# Shaping a minibinder against a brine shrimp protein

The target was an endonuclease/exonuclease/phosphatase domain-containing protein from Artemia franciscana, possibly a single domain of it. Its binding site consisted of largely hydrophobic strands, bordered by helices and loops bearing charged and aromatic side chains.

Target sequence: MAMEINRYQADVLCLSETKLNGVSEETIPVRDSDNFYLFLNSGACDGSVDHEVGFMIGRRAQKALLAWDPVNPRIARLRLKGRLSNISIIAVYAPTRAVTDADKDSFYTDLEITMQKCPKRDFLILAGDWNSRVGPKDPNIRYFWSIHVQPAVLQWR

Starting minibinder, 63 residues: DEELHVEAEQIGDSVRVTLYDEDGNVLFRILQKGFNEIIIRMRSGKVYVIDLRAGRVTLRRIR

Here is the predicted structure of the unmutated complex.
Amino acid sequence: MAMEINRYQADVLCLSETKLNGVSEETIPVRDSDNFYLFLNSGACDGSVDHEVGFMIGRRAQKALLAWDPVNPRIARLRLKGRLSNISIIAVYAPTRAVTDADKDSFYTDLEITMQKCPKRDFLILAGDWNSRVGPKDPNIRYFWSIHVQPAVLQWR
Amino acid sequence: DEELHVEAEQIGDSVRVTLYDEDGNVLFRILQKGFNEIIIRMRSGKVYVIDLRAGRVTLRRIR
Repeated sequence: MAMEINRYQADVLCLSETKLNGVSEETIPVRDSDNFYLFLNSGACDGSVDHEVGFMIGRRAQKALLAWDPVNPRIARLRLKGRLSNISIIAVYAPTRAVTDADKDSFYTDLEITMQKCPKRDFLILAGDWNSRVGPKDPNIRYFWSIHVQPAVLQWR
Repeated sequence: DEELHVEAEQIGDSVRVTLYDEDGNVLFRILQKGFNEIIIRMRSGKVYVIDLRAGRVTLRRIR
């Protein structure tokens, strides 16, 4: 994983389904190099391991790190100092349609709160697996989209 | 203007998003393994969606 990220010259890898319990940080060395990646895991502390999200960040991103927030196993936030503007990145693993309505509502509430923590002047990046996104017909996704991300109707596709 | 240039590229089972400044210098690269959508809100309020459909990466502006 670290060699693959290094090969592609990525500053941040957004991860889901890490299968690691708990909140953790781990240094991962790159073979034959002084370079290393920092692995940040956002998992539950109750023994469940179903959907954990996280980040793997390179030296440039490590030097730029302003904050990271292990919100819950489905949401993690990373904030980096940028030259033009700071960058907020949220890794997401959304619940499937099989999850209860209450758990879906809780997820989108937590996501909204997490997005509100991101300064308006940041470049905001939501990266992840949205699992059950069906566009306007999915009421949970539709409400989220109408509040935070509206399609540009005239230029859509 | 103040907008960043964004490129998305499929690399194997991953998508690499590169943000560039006005001069064409790389500001940042994000790699996402797996998929489905990456949503980017610019300082201007413009919103872009990068999604993977049937093994292809598409980029569209939605706001």

All structures and binding effects described here were computed, and none was measured. Each candidate was made from the best design so far, the incumbent, and compared with it. Mutations always refer to the binder.

## Strand 4 and the binder's periphery

K46T replaced a strand 5 lysine that had no steady contact with the target. In this variant, predicted recognition of the target was better, and it became the incumbent. The threonine made no steady contact either, so the contacts did not explain the gain.

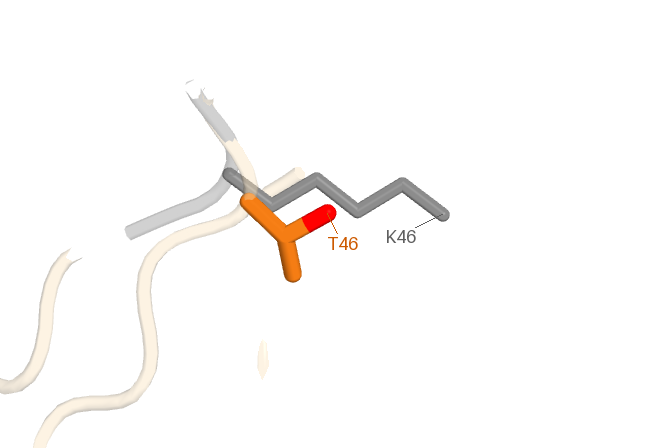
K46T, with the old side chain gray and the new one orange; target residues, blue in close-ups, are too distant to be drawn here. These views use one predicted model apiece and draw its polar contacts as dashes; the text follows the consensus of the predictions, so the two can differ.

E37L changed a strand 4 glutamate that paired its backbone with target G128 and lay against target W130 and W145. It was a predicted gain for binding and was carried forward. Leucine kept those contacts and added a backbone hydrogen bond to W130. Removing a negative charge from beside the tryptophans may have helped.

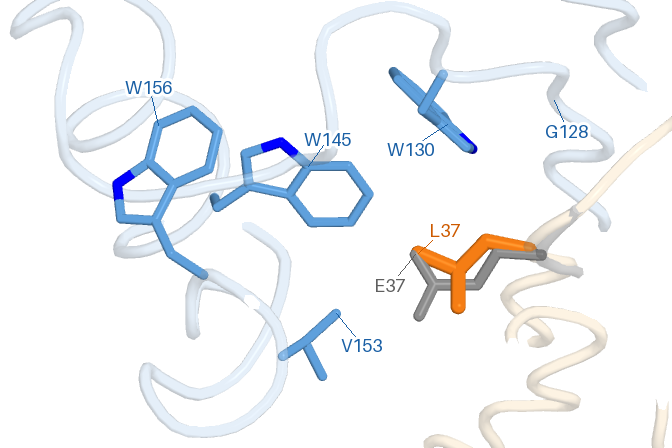
E37L with target G128, W130 and W145.

R60E reversed the charge of a loop residue that only grazed target A152. The mutation compromised predicted affinity and was set aside. The glutamate just brushed target W156, and such faint contacts offered no clear explanation.

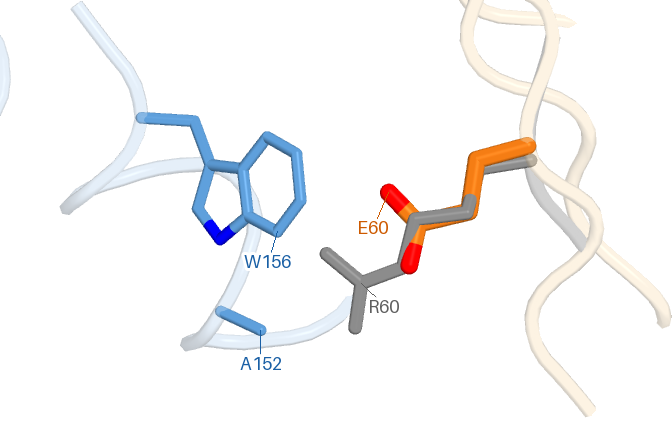
R60E with target A152 and W156.

L37Y put an aromatic ring in place of the leucine beside target G128, W130 and W145. Modelled recognition was poorer. Tyrosine held on to W130 but lost the packing against W145 and the backbone pairing with G128, suggesting that the rigid ring fitted awkwardly.

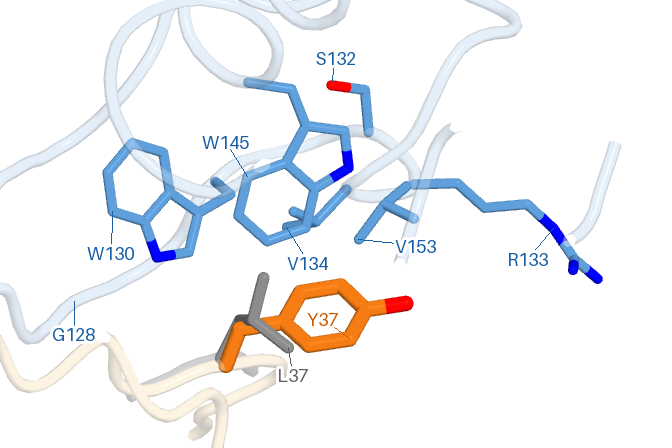
L37Y with target G128, W130, R133 and W145.

## The paired strands and their connecting loop

I30R introduced a charge on strand 3, where isoleucine rested against target I89 and I125. It was a large predicted loss for binding. The complex could not be modelled with confidence, plausibly because a long, charged side chain could not be accommodated among these hydrophobic residues.

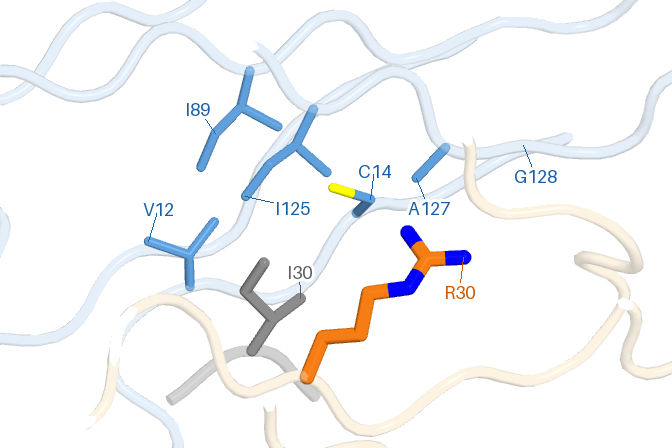
I30R with target V12, C14, I89 and I125.

F35V shrank a loop residue whose ring covered target C14, L15, S16, A127 and G128. The mutation compromised computed affinity. Valine scarcely reached G128, so it was probably too small to bridge the target's strands as phenylalanine had.

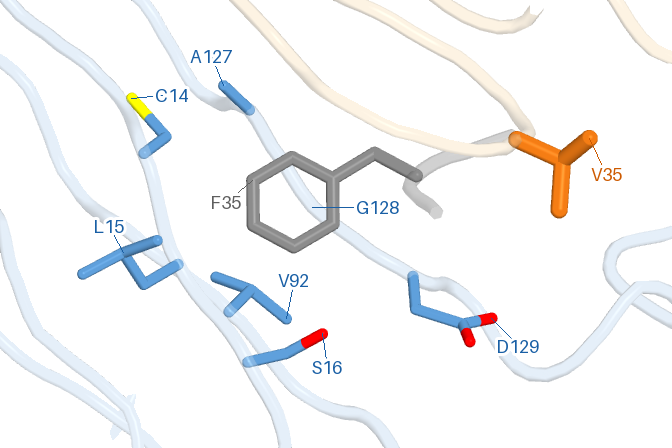
F35V with target C14, L15, S16, A127 and G128.

L31W + K33I + N36Y altered strands 3 and 4. Binder L31 had packed against target I5, Y8 and L13, binder K33 had grazed target C14 and S16, and binder N36 had hydrogen-bonded to target G128, D129 and W130. Predicted recognition was poorer in this variant. All the new side chains found packing partners, but the hydrogen bonds at position 36 disappeared. That may have been the cost, although the mutations were not separated.

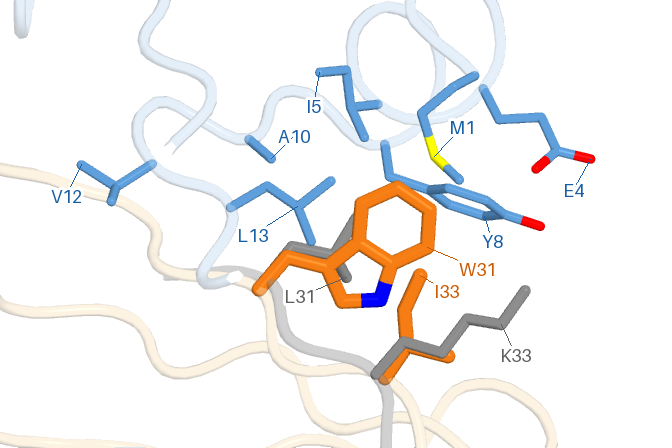
L31W + K33I with target M1, E4, I5, Y8 and L13.

R41D replaced a strand 4 arginine that both paired its backbone with target L124 and leaned against it. This was a large loss for predicted binding, and no reliable pose emerged. Aspartate lacks arginine's long aliphatic stem and is a poor strand former, either of which could have undermined the pairing.

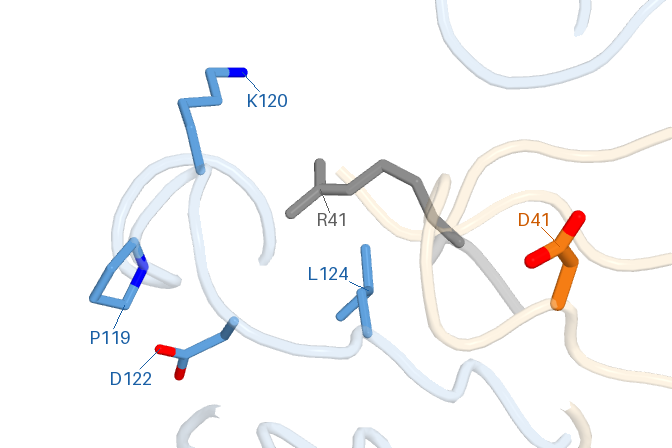
R41D, laid onto the incumbent's pose, with target P119, K120, D122 and L124.

## The start of strand 3 and its neighbours

D21E lengthened a loop residue that formed a salt bridge with target R83. The mutation compromised predicted affinity. Glutamate kept the bridge, but binder L27 lost its packing against target R83 and L84. Even with the charge conserved, the extra length may have unsettled neighbouring contacts.

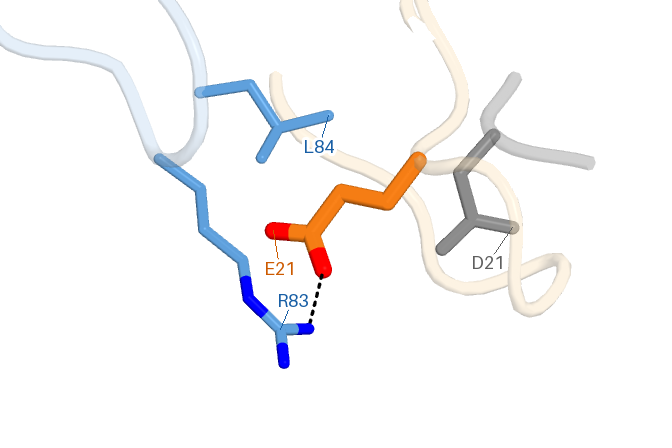
D21E with target R83 and L84.

R16Y changed a strand 2 arginine that hydrogen-bonded to the backbone of target Y8. Computed recognition was far poorer. The new tyrosine packed against Y8 without that bond, and binder L31 lost its own contact with Y8. Aromatic packing was apparently no substitute for the arginine's hydrogen bond.

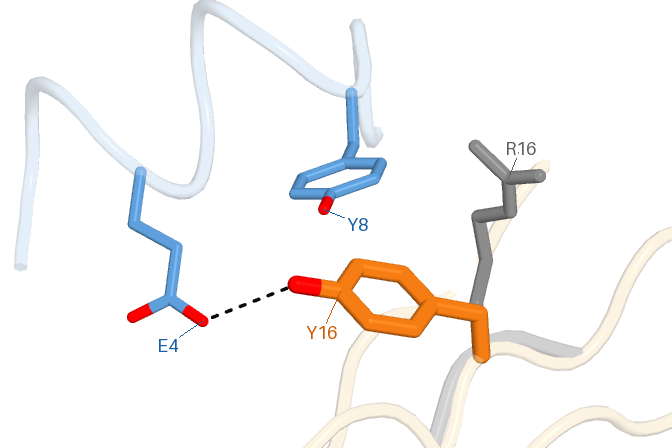
R16Y with target E4 and Y8.

F28P removed a strand 3 ring nestled among target D11, V12, L80, I87, I89 and I125. It was a predicted loss for binding. Of these partners, proline retained only I87. It probably left the hydrophobic patch underfilled, and its constrained backbone also suits strands poorly.

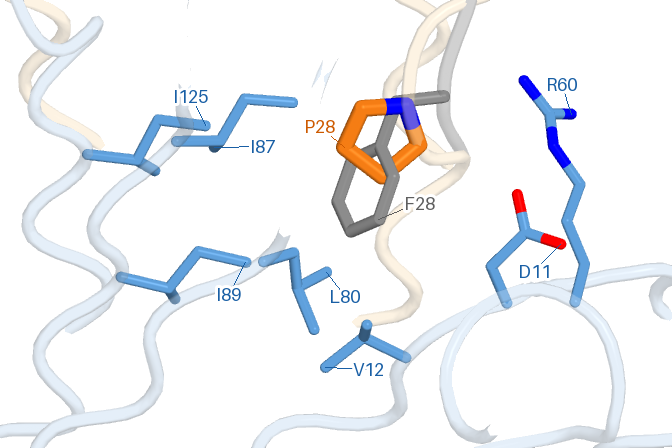
F28P with target V12, L80, I87, I89 and I125.

F28R offered the same patch a long, charged side chain in place of the ring. The mutation severely compromised modelled affinity. Arginine touched target D11 and I87 and hydrogen-bonded to the backbone of target K81, but came close to target R60. Charge repulsion likely compounded the loss of hydrophobic packing.

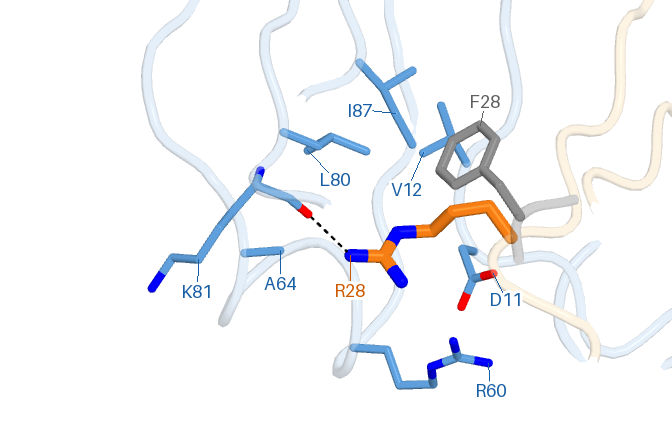
F28R with target D11, R60, K81 and I87.

L27N + R29F + R63Y changed both neighbours of binder F28 and the binder's last residue. L27 had lain against target R83 and L84, R29 had hydrogen-bonded to target Q9, and R63 to the backbone of target H148. Predicted recognition was poorer. The backbone bonds at positions 27 and 29 survived, but those side-chain contacts went, and binder F28 lost some packing. No single mutation could be blamed.

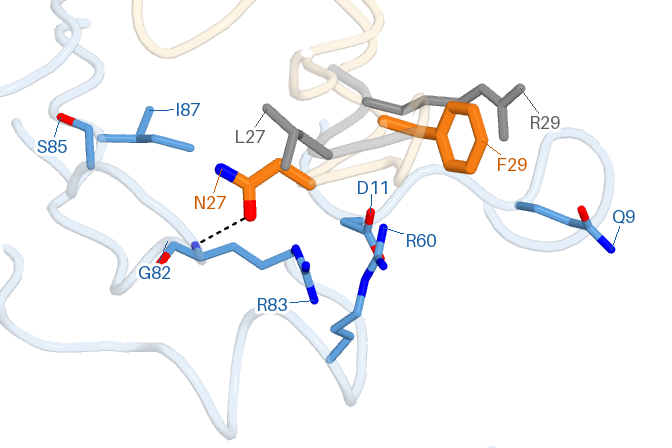
L27N + R29F with target Q9, D11, R60 and R83.

## Side chains along strands 3 and 4

L31T placed a small polar residue where leucine met target I5, Y8 and L13. It was a loss for computed binding. Threonine preserved the backbone pairing with target V12 and C14 but no longer reached I5, suggesting that it offered too little hydrophobic surface.

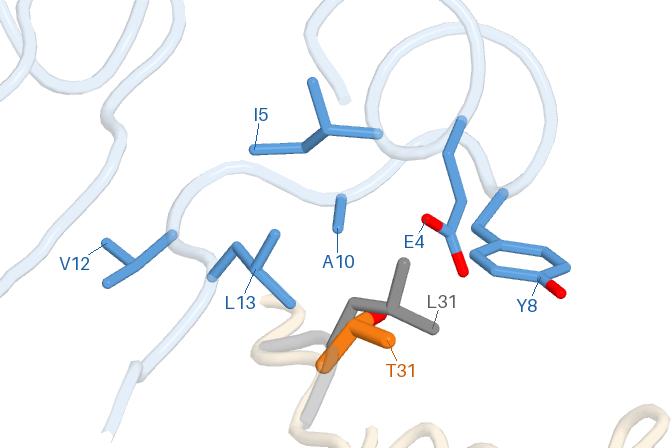
L31T with target I5, Y8 and L13.

K33Q + I39M + R53L combined mutations at two lightly engaged positions with one at binder I39, which packed against target L126, W145 and V149. Together they compromised predicted affinity. Methionine gained target L124 but lost W145, while Q33 made only glancing contacts and L53 no steady ones. The lost tryptophan contact may have mattered, but its effect was not isolated.

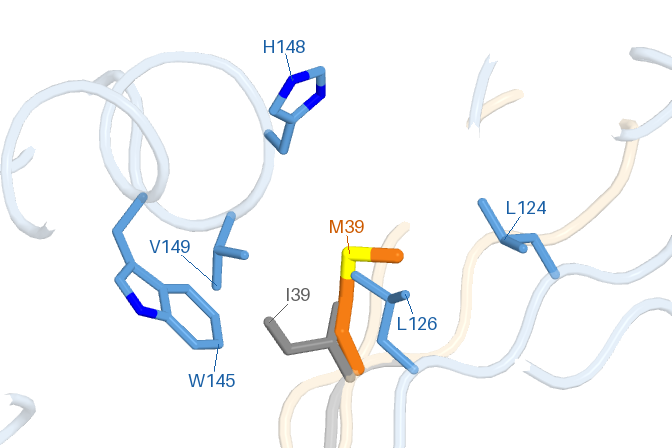
I39M with target L124, L126, W145 and V149.

L37A + I40K + R63I replaced the leucine beside target W130 and W145, an isoleucine resting on target I125, and the arginine bonded to target H148. Modelled recognition was poorer. The binder shifted, leaving A37 and K40 hardly in contact and I63 against target M115. Weaker packing along strand 4 was a plausible cause, though the individual contributions were unknown.

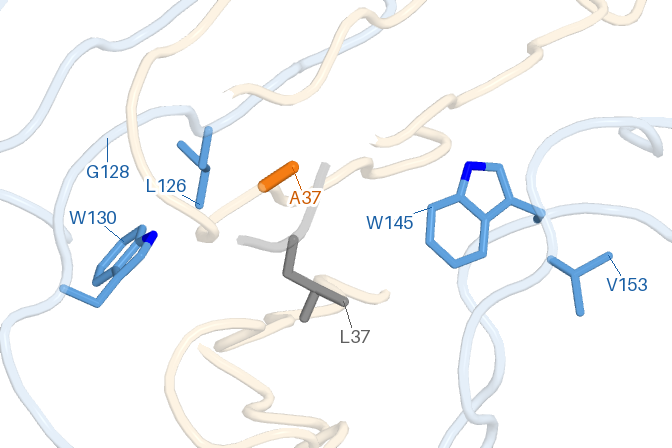
L37A with target L126, G128, W130 and W145.

L31K brought a charge to the leucine's place among target I5, Y8 and L13. It was a predicted loss for binding. Lysine kept Y8, L13 and the backbone pairing but, like threonine, lost I5. Its charged tip probably suited this nonpolar surface less well.

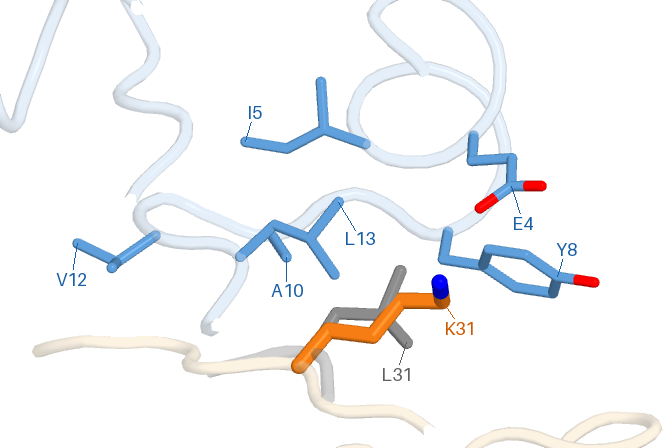
L31K with target E4, I5, Y8 and L13.

L31I changed only the branching of the side chain facing target I5, Y8 and L13. The mutation compromised computed affinity. Isoleucine picked up target A10 but also lost I5, and binder I30 parted from target I125. Shape therefore seemed to matter here as well as hydrophobicity.

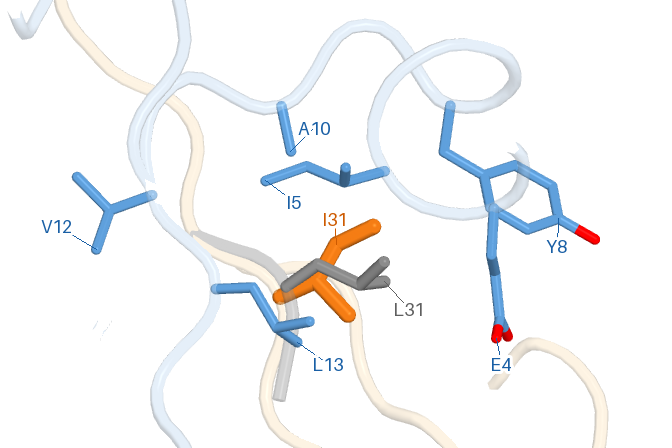
L31I with target I5, Y8, A10 and L13.

I30S + L37R + R60E replaced the isoleucine against target I89 and I125, the leucine against target W130 and W145, and the arginine grazing target A152. Predicted recognition was better, and this candidate became the incumbent. S30 touched target V12, R37 kept its backbone bonds and its packing against W130, and E60 made no steady contact. Elsewhere, binder V6 and V17 gained contacts with target F123 and I125, respectively. This repacking may have outweighed the contacts lost, but no mutation could be credited individually, and R60E alone had been unfavorable.

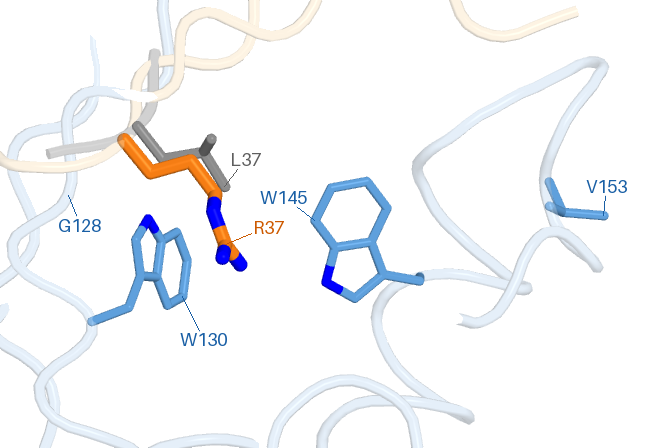
L37R with target G128, W130, W145 and V153.

## The whole interface

The best design carried I30S + L37R + K46T + R60E, with position 37 having passed from glutamate through leucine to arginine. It was predicted to bind far better than the starting design, and its interface was modelled with confidence.

Final sequence: DEELHVEAEQIGDSVRVTLYDEDGNVLFRSLQKGFNRIIIRMRSGTVYVIDLRAGRVTLERIR

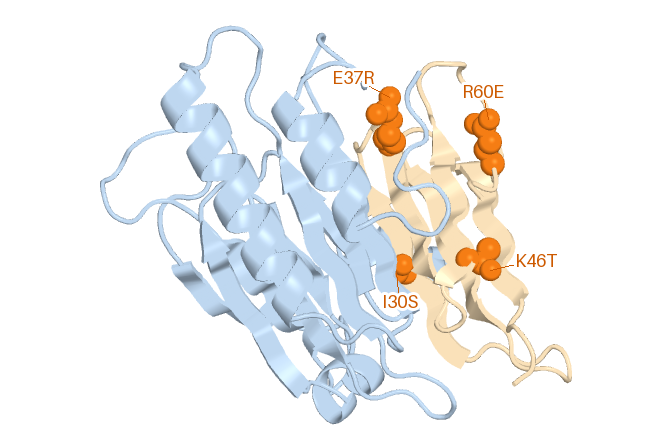
The final complex, with the target pale blue, the binder pale orange and the side chains that differ from the start as orange spheres.

The predictions favored a binder that paired its strands with the target's: strand 3 along target D11 to C14, and strand 4 along target L124 to G128. On that framework they favored phenylalanines at binder positions 28 and 35, each covering a broad, mostly hydrophobic patch. Leucine was preferred at 31 over threonine, lysine and even isoleucine, although its packing partners had changed in the final model. At the rim, the preferred residues were binder R16, bonded to the backbone of target Y8, the short acid D21 against target R83, and R41 along target L124. Binder L27, N36, I39 and I40 also lined the interface, but were varied only in combinations.

Other positions allowed more than one chemistry. Position 30 accommodated isoleucine or, in combination, a small serine. Position 37 did best with leucine or, in combination, arginine, both of which kept the backbone bonds to target G128 and W130.

The predictions argued against trimming either phenylalanine or placing tyrosine at 37, and most strongly against arginine at 28 or 30, aspartate at 41 and tyrosine at 16.